Side Chains at the Interface of a Minibinder and an Alpha/Beta-Hydrolase

The surface covered by the binder is a patch of helices and loops, largely hydrophobic with scattered charges, on an alpha/beta-hydrolase from Auriculariales. All structures and binding effects described here are computed, not measured.

Target sequence: MPIDHRLSSGAHSFMTPSGATLTYFVHGKGPRTLVNVAPGWGCASILYQNSFTFLNDSFTFVHLEPRGTRGSSFPDDLTLMSSWHMSEDIESLRVHLGIAVLDGLIGHSNGGCIVAWYAIRFPQHVRSLVLLDSQLPDPMQTPEAVEAFRGGRGPQHIPDDAAFAKAMDACLPLYFARPSQDMPRFKSKLFTNVPQIKCWAAQDRVEEQYSEQDSQLDKIEARTLVVLGREDFICPIPVSEMLAARIQRSTLAVIEDSGHFPWIERQERFAAAFKSFFGSL

Starting design, a three-helix minibinder: MKYLPKNDAFALYNIIYIFFEHGNEEDMKEFYKLISSSDGDGLKEKSKKFKKFYNKLIDKYYG

Structure prediction before any mutation:
Amino acid sequence: MPIDHRLSSGAHSFMTPSGATLTYFVHGKGPRTLVNVAPGWGCASILYQNSFTFLNDSFTFVHLEPRGTRGSSFPDDLTLMSSWHMSEDIESLRVHLGIAVLDGLIGHSNGGCIVAWYAIRFPQHVRSLVLLDSQLPDPMQTPEAVEAFRGGRGPQHIPDDAAFAKAMDACLPLYFARPSQDMPRFKSKLFTNVPQIKCWAAQDRVEEQYSEQDSQLDKIEARTLVVLGREDFICPIPVSEMLAARIQRSTLAVIEDSGHFPWIERQERFAAAFKSFFGSL
Amino acid sequence: MKYLPKNDAFALYNIIYIFFEHGNEEDMKEFYKLISSSDGDGLKEKSKKFKKFYNKLIDKYYG
């Protein structure tokens, strides 16, 4: 099949050299192609496909489902589910698309962990990086806390995707600066899928072993936008300030009056920052 | 007050696990209602509400 056909609008899948299947979705008709990587904890790319639509006239988006997410296969060995391992899925996609250097690579939240690892490991293959309300792949629990509260339990004890979605829904208002304003549309129109607990459980078990990203951020050569909502409770501003301080060619953009989803909560302000970053290239 | 992601993110994960381990629908609804009323409060007030609820759950199930 021609490489141009691999960027046609809609759903795509391919087999990696290791025999895994990866799935991606192409939206938009802009002259620049950007790759967006869904978070590794199982939320999928549906949220971004539904909410980046205001940018589809300016860009072409390739929304990658990392390993384990939706139509992308789990590895047989679930210890290969860290954000570091998921960064290899980006390289498989680049080769499949026949792209020598990715023009832009975007990661939101845990997706930021994945794309930052890619930019560290393959600095010559990415020109521009967007770390959107991003975090570091730090361990979320200490062994002492795990012992005290859960008797060594973690997300592997959540019984199914419906249970995971229910617990996440209870916590969802923390993600917004104005939950009564923005959360109803988010739930009904944007994040319309059930997240996959198997992805979070697998990543949580191994992420600590690949958590030394902060000491390697100086290896990133890509021109980088670090952008977040001021009121982000989940990935707060000190994390992004550290990312911007350690990434040599970076710009920090803070979107006022927004939380974990600034492109939804303050879309016009976000669009201005995002387009300015790519327009100055 | 400076925000340390490990502290609040760590507590959030513990709340999620408490919801599963003890399975109380009323706790989930109470938490949802508490943090849904935080429009425009800012991070300090949101963190205060969150920490108060977290301590309440710890007392209820582990105190």

The binder has 63 residues, so higher numbers always belong to the target. Each design is made from, and compared with, the best so far, called the working design.

Design 1 combines Y3→M and S36→L. The binder's loop residue Y3 rests on target P238, while S36 in helix 2 only grazes P173, P179 and M183. My read on the prediction: probably a large loss in affinity. The variant cannot be placed reliably, so its contacts are unknown. Losing the ring or crowding position 36 could be responsible, but the replacements cannot be judged separately.

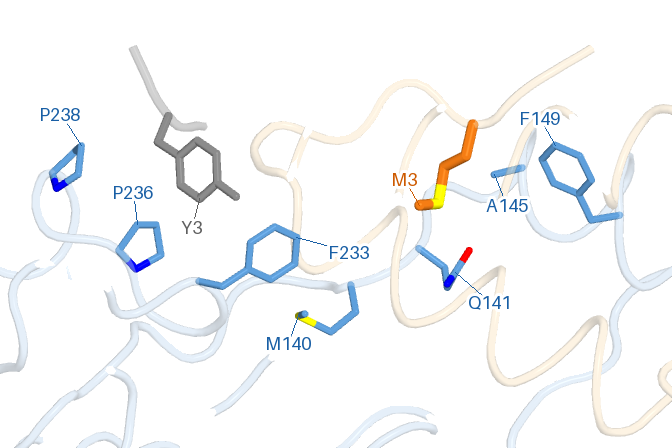
Y3→M overlaid on the earlier pose, with the old side chain gray, the new one orange, and target residues including P236 and P238 blue. Only one of the repeated predictions is pictured each time, with dashes for its possible hydrogen bonds; the text follows the consensus of the predictions, so the two can differ.

Design 2 makes L43→P in helix 3. The leucine touches target E231 and F233, and its backbone hydrogen-bonds to E231. Consider this replacement one that is predicted to worsen binding. Proline still touches E231 but loses F233 and the hydrogen bond. It may also distort the helix, since its ring constrains the backbone.

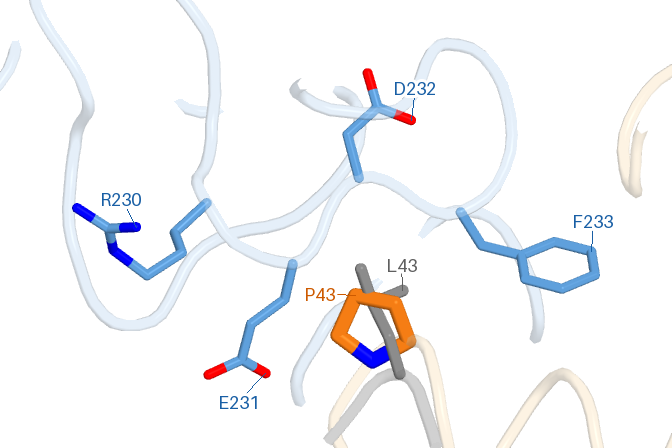
L43→P beside target E231 and F233.

Design 3 makes I35→F in helix 2, where isoleucine lies against target C171, P173 and L174. The predicted affinity exceeds that of the working design, and F35 is carried forward. The ring touches P173 and L174, and binder Y32 gains a hydrogen bond to target K187. A broader hydrophobic face may fit this patch better.

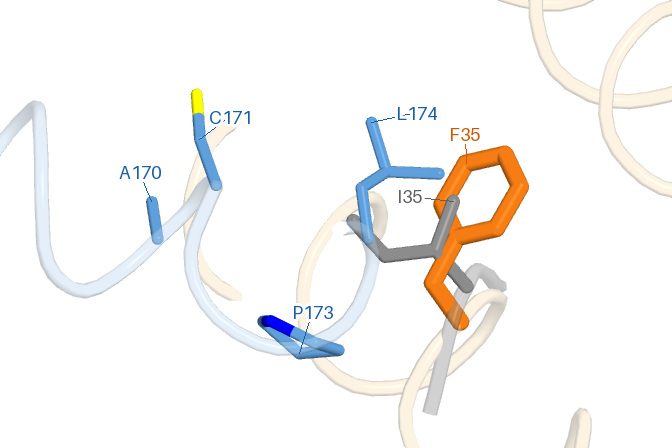
I35→F with target C171, P173 and L174.

Design 4 makes L12→F in helix 1, where leucine touches target C171. The computed verdict is an equivalent binder, so L12 stays. Phenylalanine also reaches L174, Y175 and I234, a reminder that extra contacts need not improve a design.

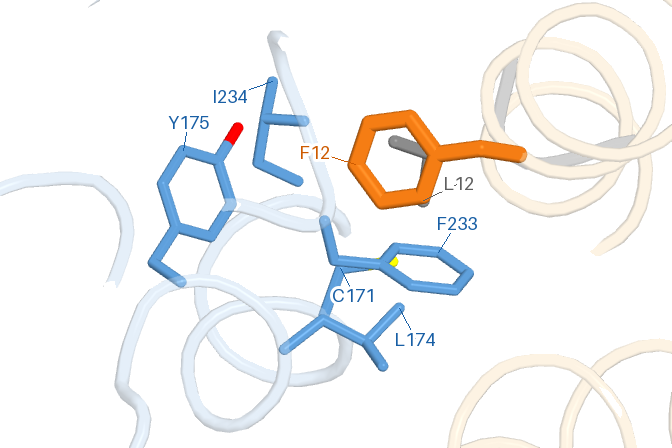
L12→F among target C171, L174, Y175 and I234.

Design 5 makes S47→W in helix 3, where serine just brushes target F233. My read on the prediction: probably no real difference, and S47 remains. Tryptophan settles against F233, but other binder residues already cover that ring, perhaps leaving little to gain.

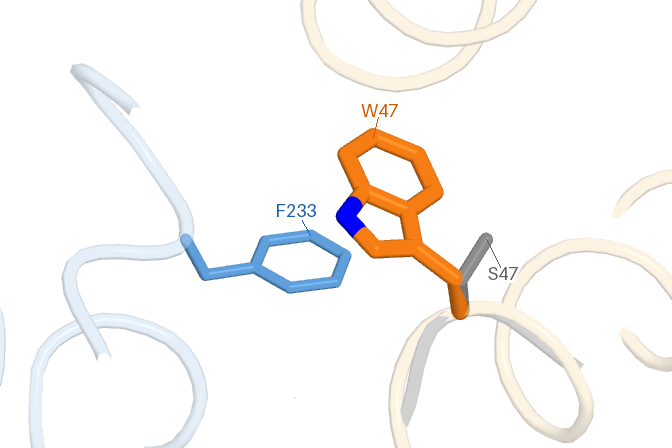
S47→W next to target F233.

Design 6 makes F50→I in helix 3, where the ring meets target L174 and F233. This replacement is expected to leave binding alone and is not kept. Isoleucine holds both partners while contacts elsewhere shift, suggesting that the position needs no aromatic ring.

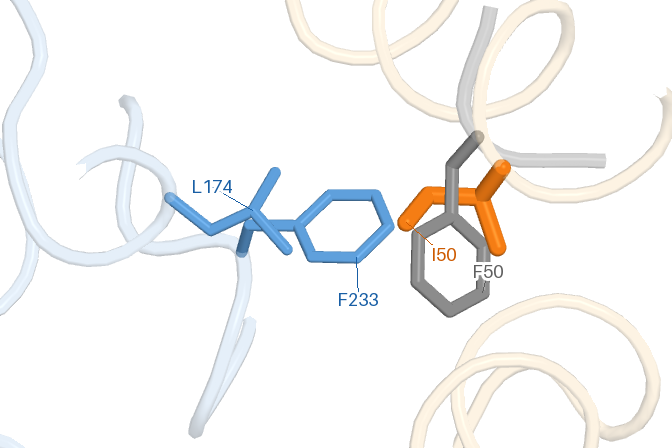
F50→I with target L174 and F233.

Design 7 makes F35→E, replacing the helix 2 ring that lies on target P173 and L174. The predicted affinity falls far below that of the working design. No dependable bound structure emerges. A likely reason is the cost of stripping water from a carboxylate on a nonpolar patch that accepts isoleucine and phenylalanine.

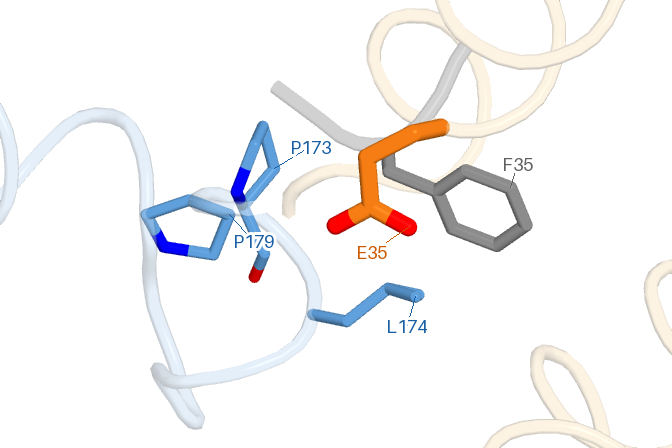
F35→E near target P173, L174 and P179.

Design 8 combines M28→R in helix 2 with F50→Y in helix 3. The methionine touches target K166 and A170, and the phenylalanine touches L174 and F233. The modelled verdict is an equivalent binder, and neither replacement is retained. Arginine keeps only A170, possibly avoiding the positive K166, while tyrosine preserves both of the old ring's partners.

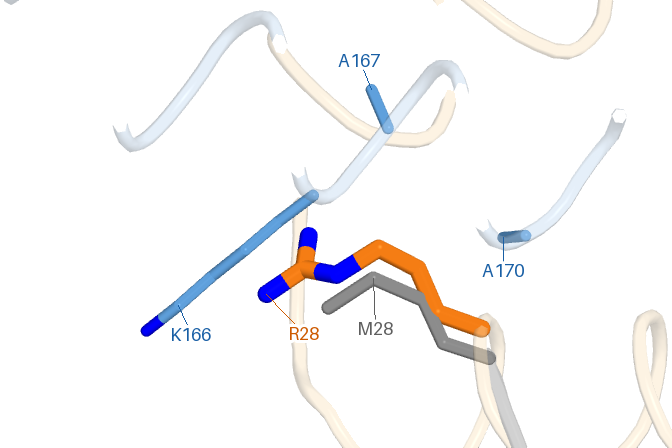
M28→R beside target K166, A167 and A170.

Design 9 makes K2→W in the binder's opening loop, where lysine has no lasting contact with the target. I read the prediction as probably no real change in affinity, so K2 stays. Tryptophan reaches target M140, but pinning down a loose chain end may cost as much as the contact returns.

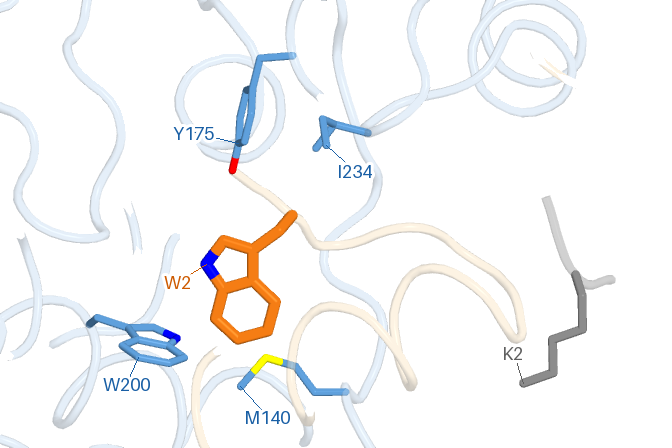
K2→W near target M140, with the old binder overlaid on the new pose.

Design 10 makes L43→I, replacing the leucine that touches target E231 and F233. Consider this replacement neutral for predicted binding; L43 remains. Isoleucine stops packing against E231 but, unlike proline, preserves the backbone hydrogen bond and the F233 contact, which may explain the tolerance.

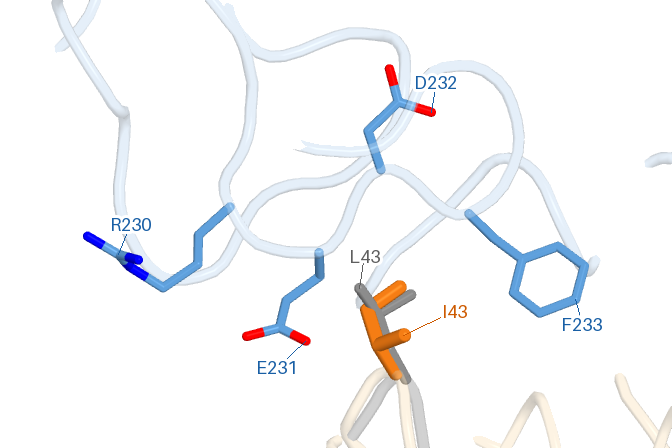
L43→I beside the target loop from R230 to F233.

Design 11 makes Y13→K in helix 1, where tyrosine rests on target M140 and W200. The computed affinity exceeds that of the working design, and K13 is carried forward. Lysine forms a salt bridge with target D204, while binder Y17 gains hydrogen bonds to W200 and D204. These polar pairings plausibly outweigh the packing lost here and at binder F10 and F20.

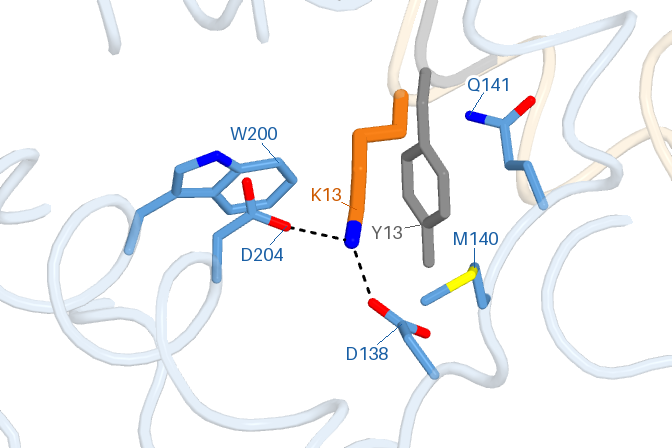
Y13→K with target M140, W200 and D204.

Design 12 makes F19→T in helix 1, where the ring covers target A167, A170 and C171. The predicted verdict is an impaired binder, so F19 stays. Threonine finds no stable partner, and neighbouring binder F20 loses target F164 and I197. Threonine is probably too short to reach these small side chains, and a new salt bridge from binder E21 to target R153 does not make up the loss.

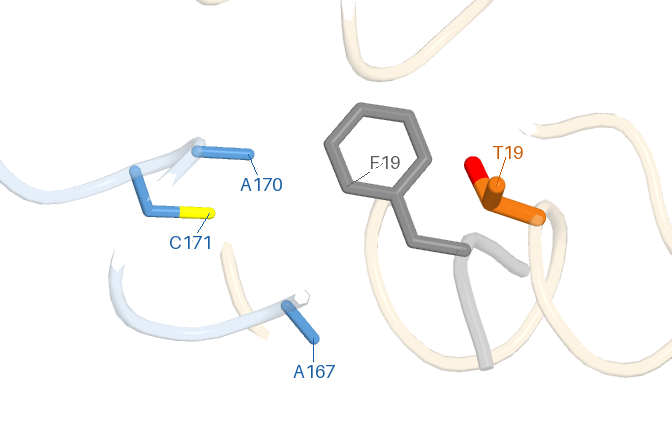
F19→T facing target A167, A170 and C171.

Design 13 combines F10→D and F20→V in helix 1. F10 touches target D138, P139 and Q141, while F20 touches P159, F164, A167 and I197. My read on the prediction: probably a gain in affinity, and both replacements are carried forward. Aspartate keeps only Q141, valine keeps all but A167, and binder Y17 loses its hydrogen bond to W200. These contacts do not explain the gain, and neither replacement can be credited alone.

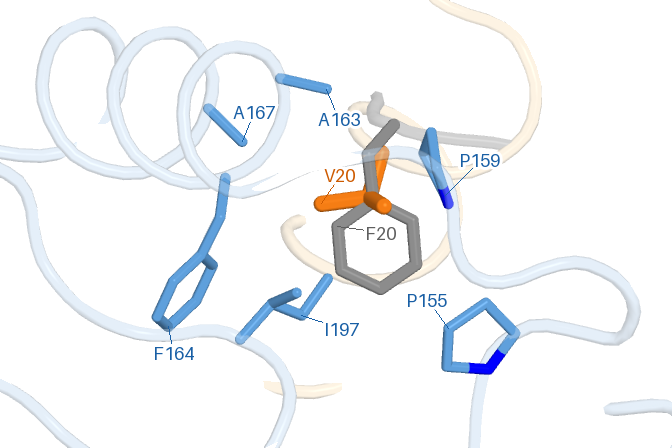
F20→V among target P159, F164, A167 and I197.

Design 14 makes L43→I in the new working design, where leucine touches target E231 and F233 without the earlier hydrogen bond. The replacement is again expected to leave binding alone and is not kept. Isoleucine meets both partners, so the location of the side chain's branch seems unimportant.

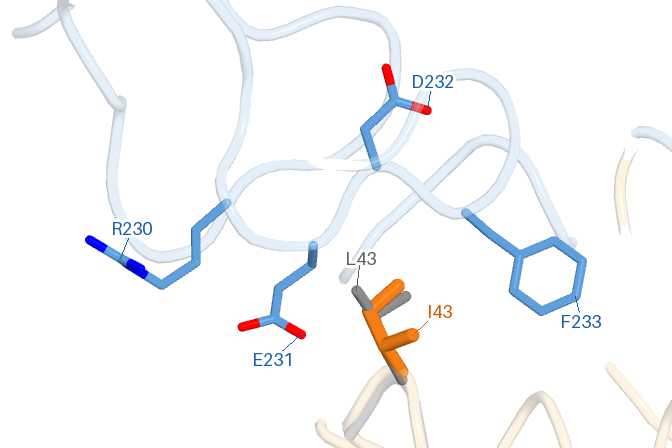
L43→I with target E231 and F233.

Design 15 makes L43→M at the same contact with target E231 and F233. The predicted affinity roughly equals that of the working design, so leucine stays. Methionine holds both partners, and binder D39 picks up target P179. Leucine, isoleucine and methionine all reach F233, whereas proline does not, which suggests that this contact matters more than exact shape.

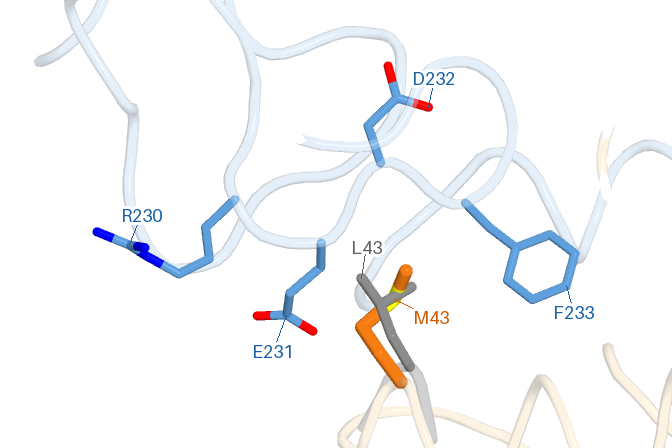
L43→M with target E231 and F233.

Design 16 combines N14→D in helix 1 with S38→A in the loop after helix 2. N14 only skims target Q141, and S38 makes faint contact with A177 and P179. The computed verdict is an equivalent binder, and neither replacement is kept. Aspartate lies against target F149, while alanine still just grazes A177. Both positions appear peripheral.

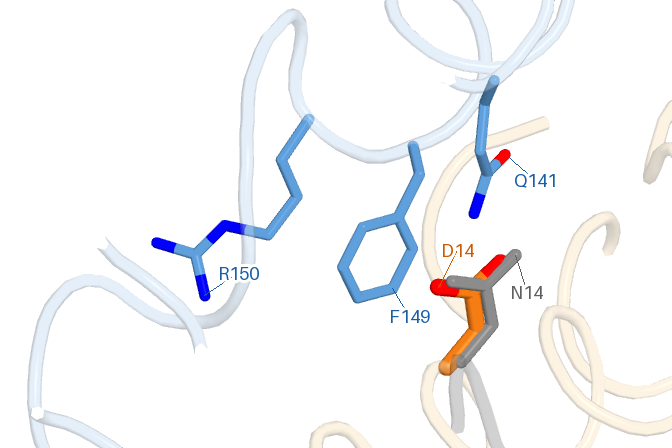
N14→D near target Q141, F149 and R150.

The best overall is design 13, which carries F10→D, Y13→K, F20→V and I35→F and is predicted to bind far better than the start.

Its sequence: MKYLPKNDADALKNIIYIFVEHGNEEDMKEFYKLFSSSDGDGLKEKSKKFKKFYNKLIDKYYG

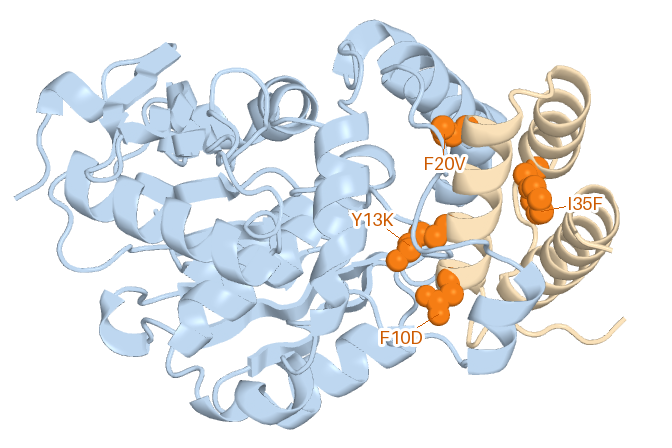
The whole final complex, with the target pale blue, the binder pale orange, and side chains that differ from the start as orange spheres.

For this target, the predictions favor hydrophobic cover over the stretch from A167 to L174, with phenylalanine at binder positions 19 and 35. They also favor lysine at 13, paired with target D204 alongside binder Y17, and a leucine-like side chain at 43 that reaches target F233. Aspartate at 10 and valine at 20 are supported only as a pair. Position 12 accepts leucine or phenylalanine, and position 50 accepts several bulky side chains.

The predictions argue against a negative charge at 35, a small polar residue at 19, proline at 43, and methionine at 3 combined with leucine at 36. Extra aromatic bulk at 2, 12 or 47 adds contacts but brings no expected gain in affinity.